Student: A methionine, with its flexible, sulfur-bearing side chain, sits on a helix at the site we are considering. The target is an Hpt domain-containing protein from Mariprofundus erugo, and the binder is a 65-residue minibinder.

Target: MAAFRLIRDELFCARRRLLWLMNVGIAINQCFPRVVDRFRRIMMHDTGSELDLVILDGLLGMIRMPEKRWNLLTSFETGAQEHLQRLELMAGEGDQTAFLSRVHTIKGGSGALGMKQIVALCLEIEAAGASLDAAAMSAYVVRLRSAFNAGAAALSAHLEQLHPRT

Starting binder: SKKEKIEKILSKLTPEKRKKVEDFLNKNGIDPTGDDFDIESFLKFLKDTGKLTEEEFEELKKEVQ

Predicted starting complex, target first:
């Protein structure tokens, strides 16, 4: 619902570029910041906000051997597949309590790796809490799979930059 | 010794936080007594993940030097 109203509002506010050049007030800036943020997200599809590099590079500082650093990716991918398989079963059974318990576990492990997108999604799921039905849980598993894939790709790219595997 | 330094660090954590850290290290195959384990990086990691305050970090950094 809000997405269609924002698009029309953004188009309406685009005409205010000329008024902005005339240095007209705070109200024009309030319109423009939302348009700029919207277009920035659309145009910068691959912005590097997948990883908290402060956390991740701190973790990598504890593990100096490249082969052990690459093992982090393998461990993450293996754990992600197990988590997603378990979540699919829990969603199919309607087991909201087990589903939320595993989401809490995923949040902790992903946070320690600096996985921003996964953590944000886990927080959204936890906020939904008691309102989760089987359909909502199944929809969240699809989004979690996408977030895990994005996180793995980002981690792989980061490690490849540090330690090319040929 | 490195083992004594690691125990000193872990002893500053609540039992709940300590278990979470130990489980994370084990799950990812990180041996804190291994030759390639860097204690200062471990302290920074604990601070950055909210397991230590800035004050606890600075205190432990001095104690394990």
């Amino acid at each position: 619902m809000a997405a269609f109203r924002l698009i029309r509002d953004e188009l309406f506010c685009a005409r205010r570029r000329l008024l902005w050049l005339m240095n007209v007030g705070i109200a024009i800036n309030q319109c423009f910041p939302r348009v700029v943020d919207r277009f920035r997200r659309i145009m910068m599809h691959d912005t590097g906000s997948e990883l908290d590099l402060v956390i991740l590079d701190g973790l990598l500082g504890m593990i100096r051997m490249p082969e052990k650093r690459w093992n982090l990716l393998t461990s993450f991918e293996t754990g992600a597949q197990e988590h997603l398989q378990r979540l699919e079963l829990m969603a199919g059974e309607g087991d909201q309590t087990a589903f939320l318990s595993r989401v809490h576990t995923i949040k902790g492990g992903s946070g320690a790796l600096g996985m921003k997108q996964i953590v944000a999604l886990c927080l959204e799921i936890e906020a939904a809490g008691a309102s989760l039905d089987a359909a909502a849980m199944s929809a969240y598993v699809v989004r979690l799979r996408s977030a895990f894939n994005a996180g793995a790709a980002a981690l792989s790219a980061h490690l490849e930059q540090l330690h090319p595997r040929t | 010794s490195k083992k004594e330094k690691i125990e000193k660090i872990l002893s500053k954590l609540t039992p709940e936080k300590r278990k979470k850290v130990e489980d994370f290290l084990n799950k990812n195959g990180i041996d804190p007594t291994g030759d390639d384990f860097d204690i200062e990086s471990f302290l920074k990691f604990l601070k950055d993940t909210g397991k230590l305050t800035e004050e606890e970090f600075e205190e432990l950094k001095k104690e394990v030097q």

Tutor: That is the target's Met62. None of these binders has been made or assayed, so every structure and outcome is computed. Each mutant is compared with the baseline, the best design so far.

Student: The starting binder has no reliable pose, so its loop residue Phe37 has no known partners. How would F37E change the interaction?

Tutor: It is predicted to weaken it. The mutant cannot be placed reliably either, so contacts offer no explanation.

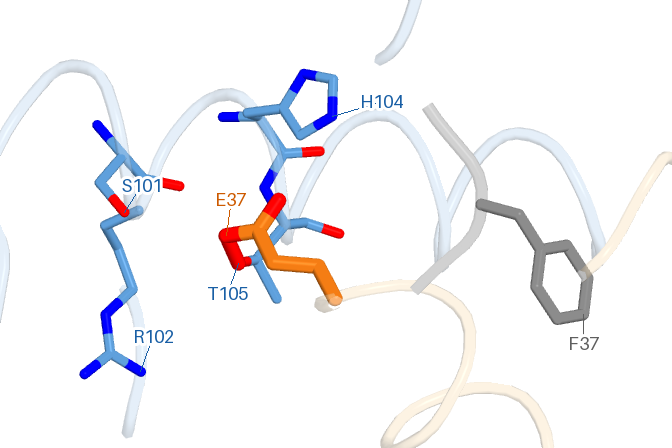
F37E superimposed near target Arg102, His104 and Thr105, with the old side chain gray, the new one orange and target residues blue. Throughout, dashed lines are the polar contacts of just the one model drawn; the description keeps to bonds found in a majority of the models.

Student: Binder Phe45, in helix 3, is likewise unplaced. Should F45L bind worse than the baseline?

Tutor: Yes, worse in the prediction, with the pose still unresolved.

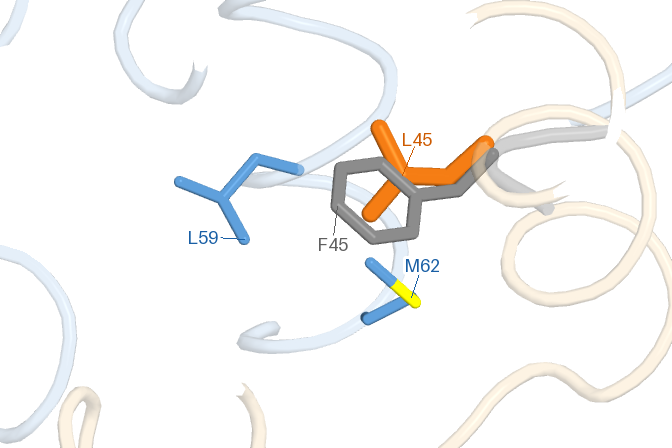
F45L superimposed beside target Leu59 and Met62.

Student: Summarise the consequence of F42I, in the same helix, where the old contacts are also unknown.

Tutor: Reduced binding is expected. Without a dependable pose, the cause stays open.

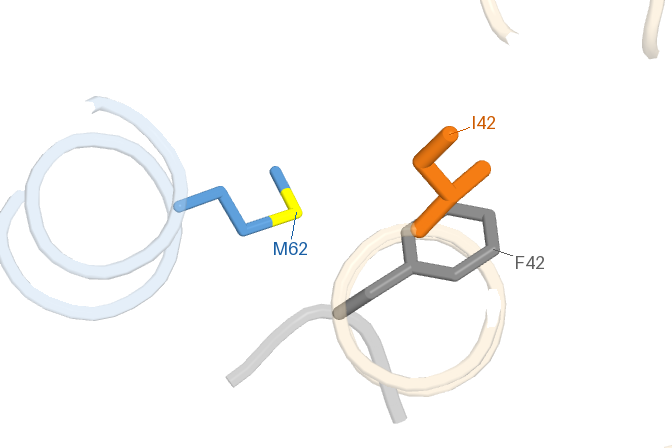
F42I beside target Met62.

Student: Binder Asp48, also in helix 3, has no assignable partners. Is D48W an improvement?

Tutor: No, predicted binding is neither better nor worse, and the placement remains uncertain.

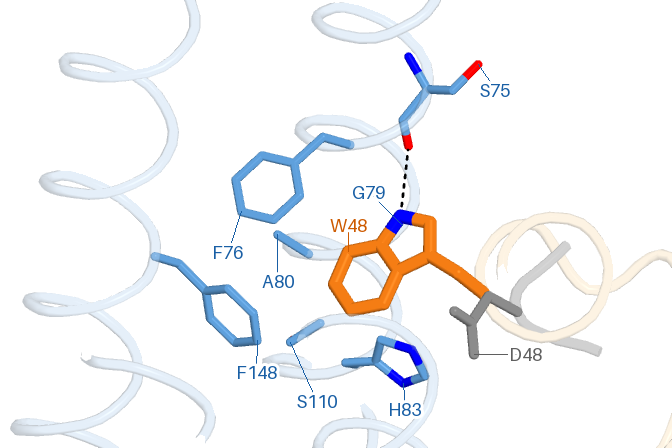
D48W superimposed near target Ser75, Phe76 and His83.

Student: Is D48A, at that same aspartate, tolerated without loss of affinity?

Tutor: Yes, and computed affinity even improves. A credible pose emerges, with Ala48 against target Ile55. Alanine is small, nonpolar and favors helices, so it probably fits where neither a charge nor a bulky ring helps. D48A joins the baseline.

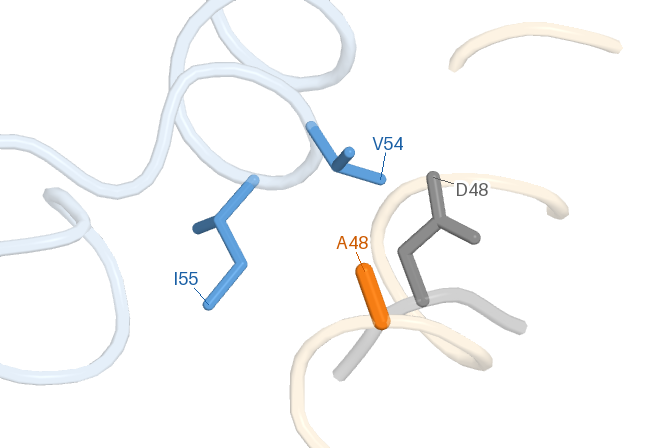
D48A beside target Val54 and Ile55.

Student: Binder Phe45 now rests against target Ile55, Leu59, Met62 and Ala112. How would F45I change the interaction?

Tutor: It would weaken it greatly, by prediction, and the pose becomes uncertain. A shorter, branched side chain probably cannot span that hydrophobic patch.

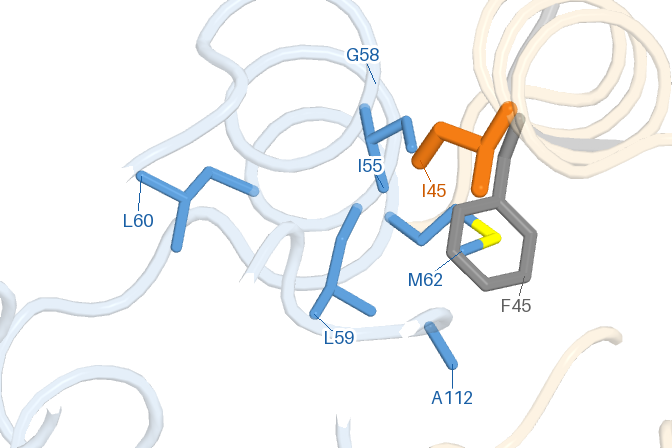
F45I superimposed among target Ile55, Leu59, Met62 and Ala112.

Student: Binder Phe42 lies against target Met62. Should F42Y bind worse than the baseline?

Tutor: Yes, it is modelled as worse, with no trustworthy pose. The added hydroxyl may be unwelcome in nonpolar surroundings.

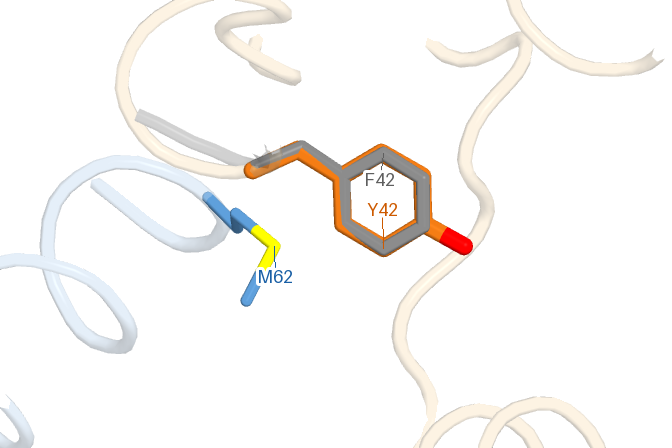
F42Y superimposed beside target Met62.

Student: Binder Ala48 touches target Ile55. What is the consequence of A48P?

Tutor: Sharply reduced predicted binding, and no settled pose. Proline lacks the backbone amide hydrogen that a helix uses, so it likely distorts helix 3.

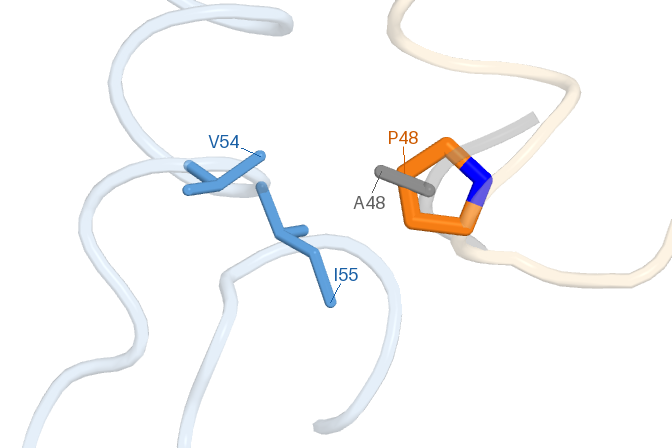
A48P beside target Val54 and Ile55.

Student: Binder Asp38, in a loop, only grazes target Gly61, Met62 and Arg64. Is D38Y an improvement?

Tutor: No, a predicted regression. Tyr38 leans on target Arg64, and binder Asp36 gains contact with target Met65, but these additions don't explain the loss.

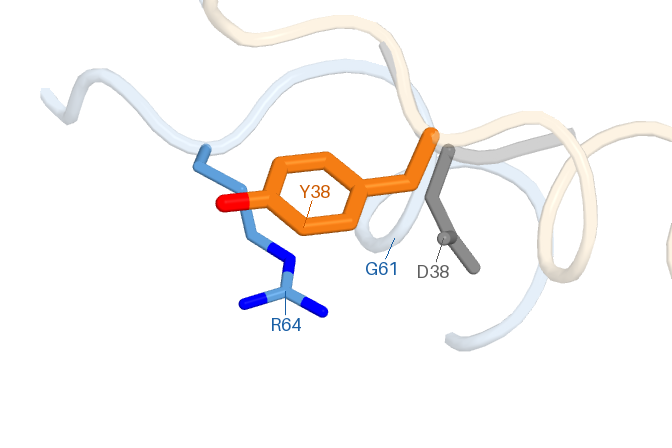
D38Y beside target Gly61 and Arg64.

Student: With binder Phe45 on target Ile55, Leu59, Met62 and Ala112, is F45L tolerated in this baseline?

Tutor: No, much of the computed affinity is lost, along with the defined pose. Leucine, like isoleucine, is hydrophobic, which suggests that the position also needs a large, flat ring.

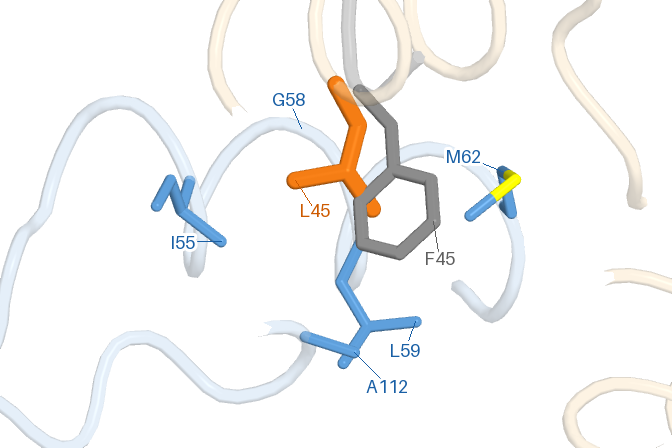
F45L superimposed among target Ile55, Leu59, Met62 and Ala112.

Student: How would F42R, replacing the ring on target Met62, change the interaction?

Tutor: It is expected to weaken it severely, and the binder can no longer be placed. Burying a charge there is probably costly. Since isoleucine and tyrosine also lose, both shape and nonpolar character seem to matter.

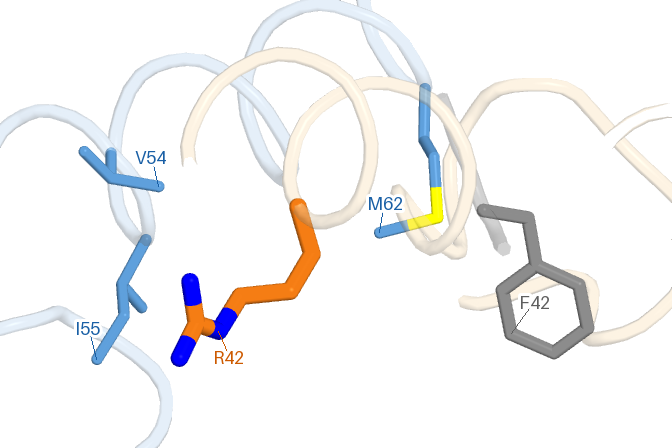
F42R superimposed near target Val54, Ile55 and Met62.

Student: Binder Lys27, in helix 2, brushes target Ser75 and Gly79. Should K27F bind worse?

Tutor: Yes, worse than the baseline in the prediction, with an uncertain pose. Such faint original contacts don't explain why.

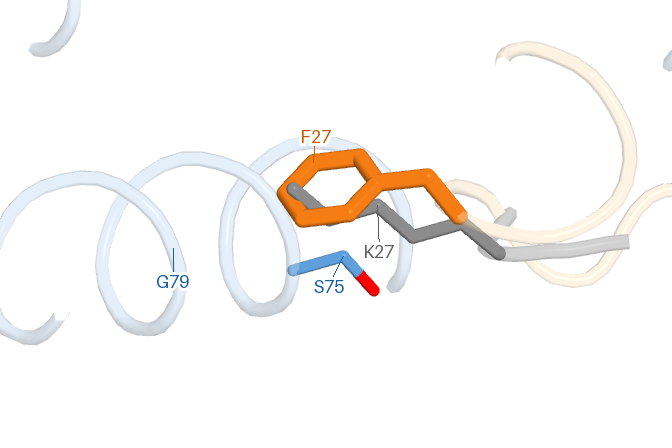
K27F beside target Ser75 and Gly79.

Student: Its neighbor Asn28 touches target Leu72 and hydrogen-bonds to target Ser75. Summarise the consequence of N28Y.

Tutor: Enhanced binding is predicted. Tyr28 gives up the hydrogen bond but lies against target Leu72, Ser75 and Leu113. Covering more nonpolar surface likely outweighs the lost bond. The baseline now carries D48A and N28Y.

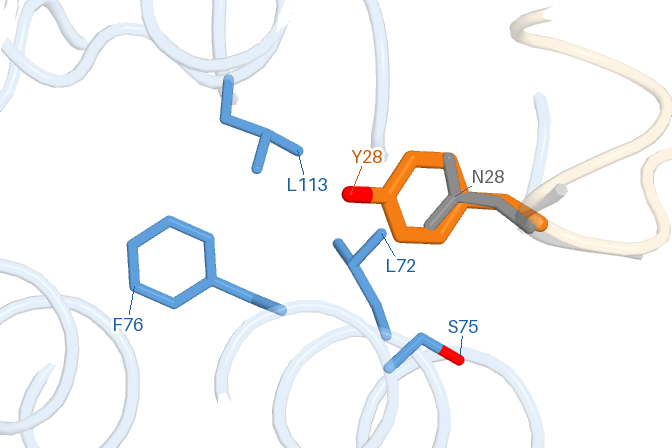
N28Y among target Leu72, Ser75, Phe76 and Leu113.

Student: Binder Phe24, also in helix 2, meets target Leu59, Ala112 and Leu113. Is F24W an improvement?

Tutor: No, modelled binding regresses. Of those partners, Trp24 keeps only Ala112, perhaps because the larger ring cannot settle between the leucines.

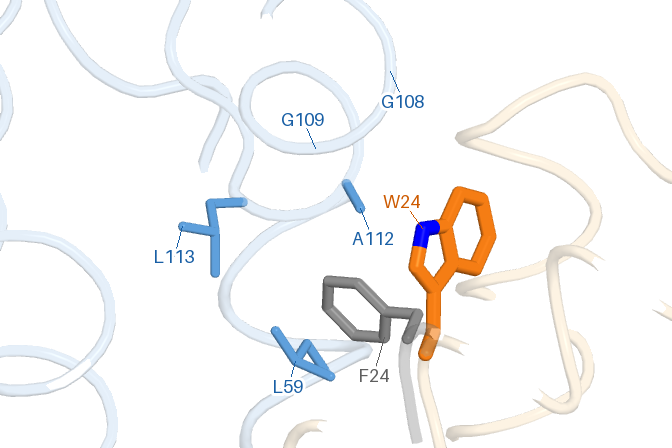
F24W among target Leu59, Gly109, Ala112 and Leu113.

Student: Back to binder Phe45, on target Ile55, Leu59, Met62 and Ala112. Is F45W tolerated without loss of affinity?

Tutor: Yes, and predicted affinity even rises greatly. Trp45 keeps those partners, adds target Gly58 and hydrogen-bonds to the backbone of target Ala112. Binder Tyr28 also reaches target Phe76. The indole probably fills the patch more fully, while its NH supplies a donor that phenylalanine, leucine and isoleucine lack. F45W joins the baseline.

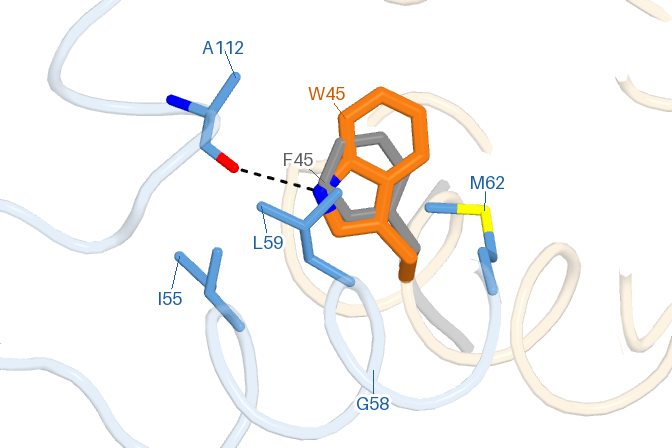
F45W among target Ile55, Gly58, Leu59, Met62 and Ala112.

Student: How would F24L, replacing the ring on target Leu59, Ala112 and Leu113, change the interaction?

Tutor: It is predicted to weaken it. Leu24 touches only target Ala112, and binder Tyr28 loses target Phe76. Both a larger and a smaller residue miss the target's leucines, so phenylalanine seems to match the space.

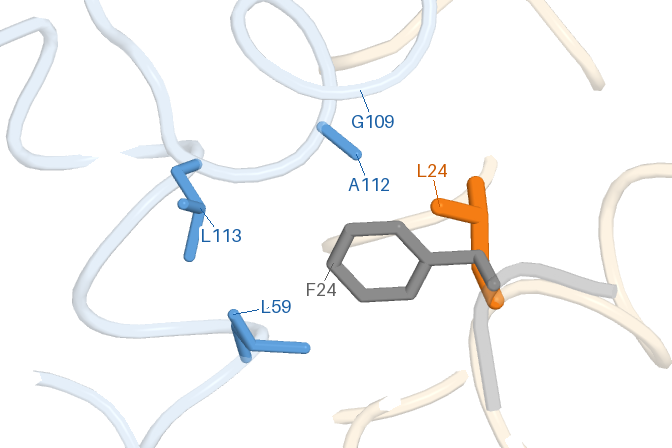
F24L among target Leu59, Gly109, Ala112 and Leu113.

Student: In this baseline, binder Asp38 forms a salt bridge with target Arg64. Should D38N bind worse?

Tutor: No, computed binding is about the same. Asn38 loses the bridge and only skims target Gly61 and Met62. The charge pair may add little, perhaps because water competes for it. The baseline keeps Asp38.

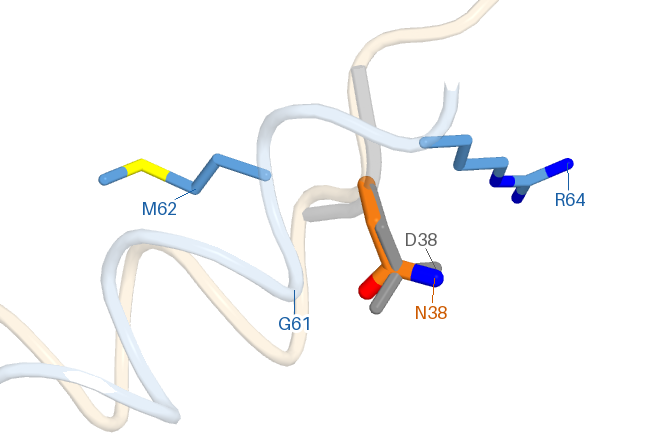
D38N beside target Gly61, Met62 and Arg64.

Student: Which design comes out best overall?

Tutor: The one carrying N28Y, F45W and D48A. It is predicted to bind far better than the start, and its interface is modelled with confidence.

Final binder: SKKEKIEKILSKLTPEKRKKVEDFLNKYGIDPTGDDFDIESFLKWLKATGKLTEEEFEELKKEVQ

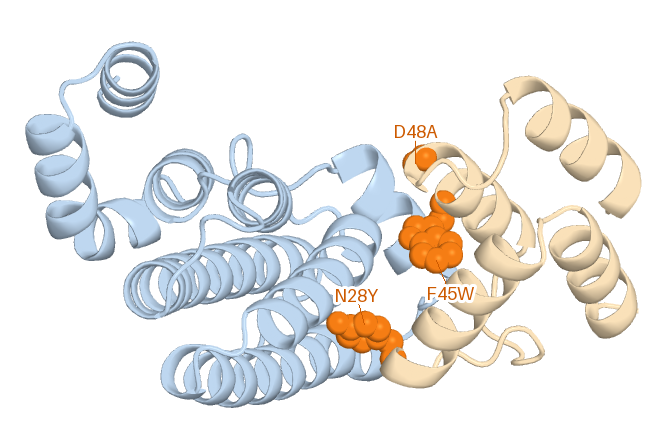
The whole final complex, with the target pale blue, the binder pale orange and the side chains that differ from the start as orange spheres.

Student: So what does this target want from a binder?

Tutor: The predictions favor well-fitted aromatic rings on its hydrophobic helical surface. At binder position 45 they favor tryptophan, which spans target Ile55, Leu59 and Met62 and bonds to the backbone of target Ala112. Binder Phe42 covers target Met62, Phe24 fits against target Leu59 and Leu113, and Tyr28 extends the interface to target Leu72 and Phe76. At binder position 48, a small alanine suits target Val54 and Ile55.

Around these, binder Ile30, Phe37, Ser41 and Thr49 touch target Ile63, Met62, Gly61 and Ile55, respectively. Binder Asp36 and Asp38 pair with target Lys68 and Arg64, although the charge at 38 appears dispensable.

In the binder, the predictions argue most strongly against leucine or isoleucine at 45, arginine at 42 and proline at 48. They also disfavor resizing Phe24, isoleucine or tyrosine at 42, glutamate at 37, and the rings tried at 27 and 38. Added bulk seems to pay only where the target has a matching nonpolar space.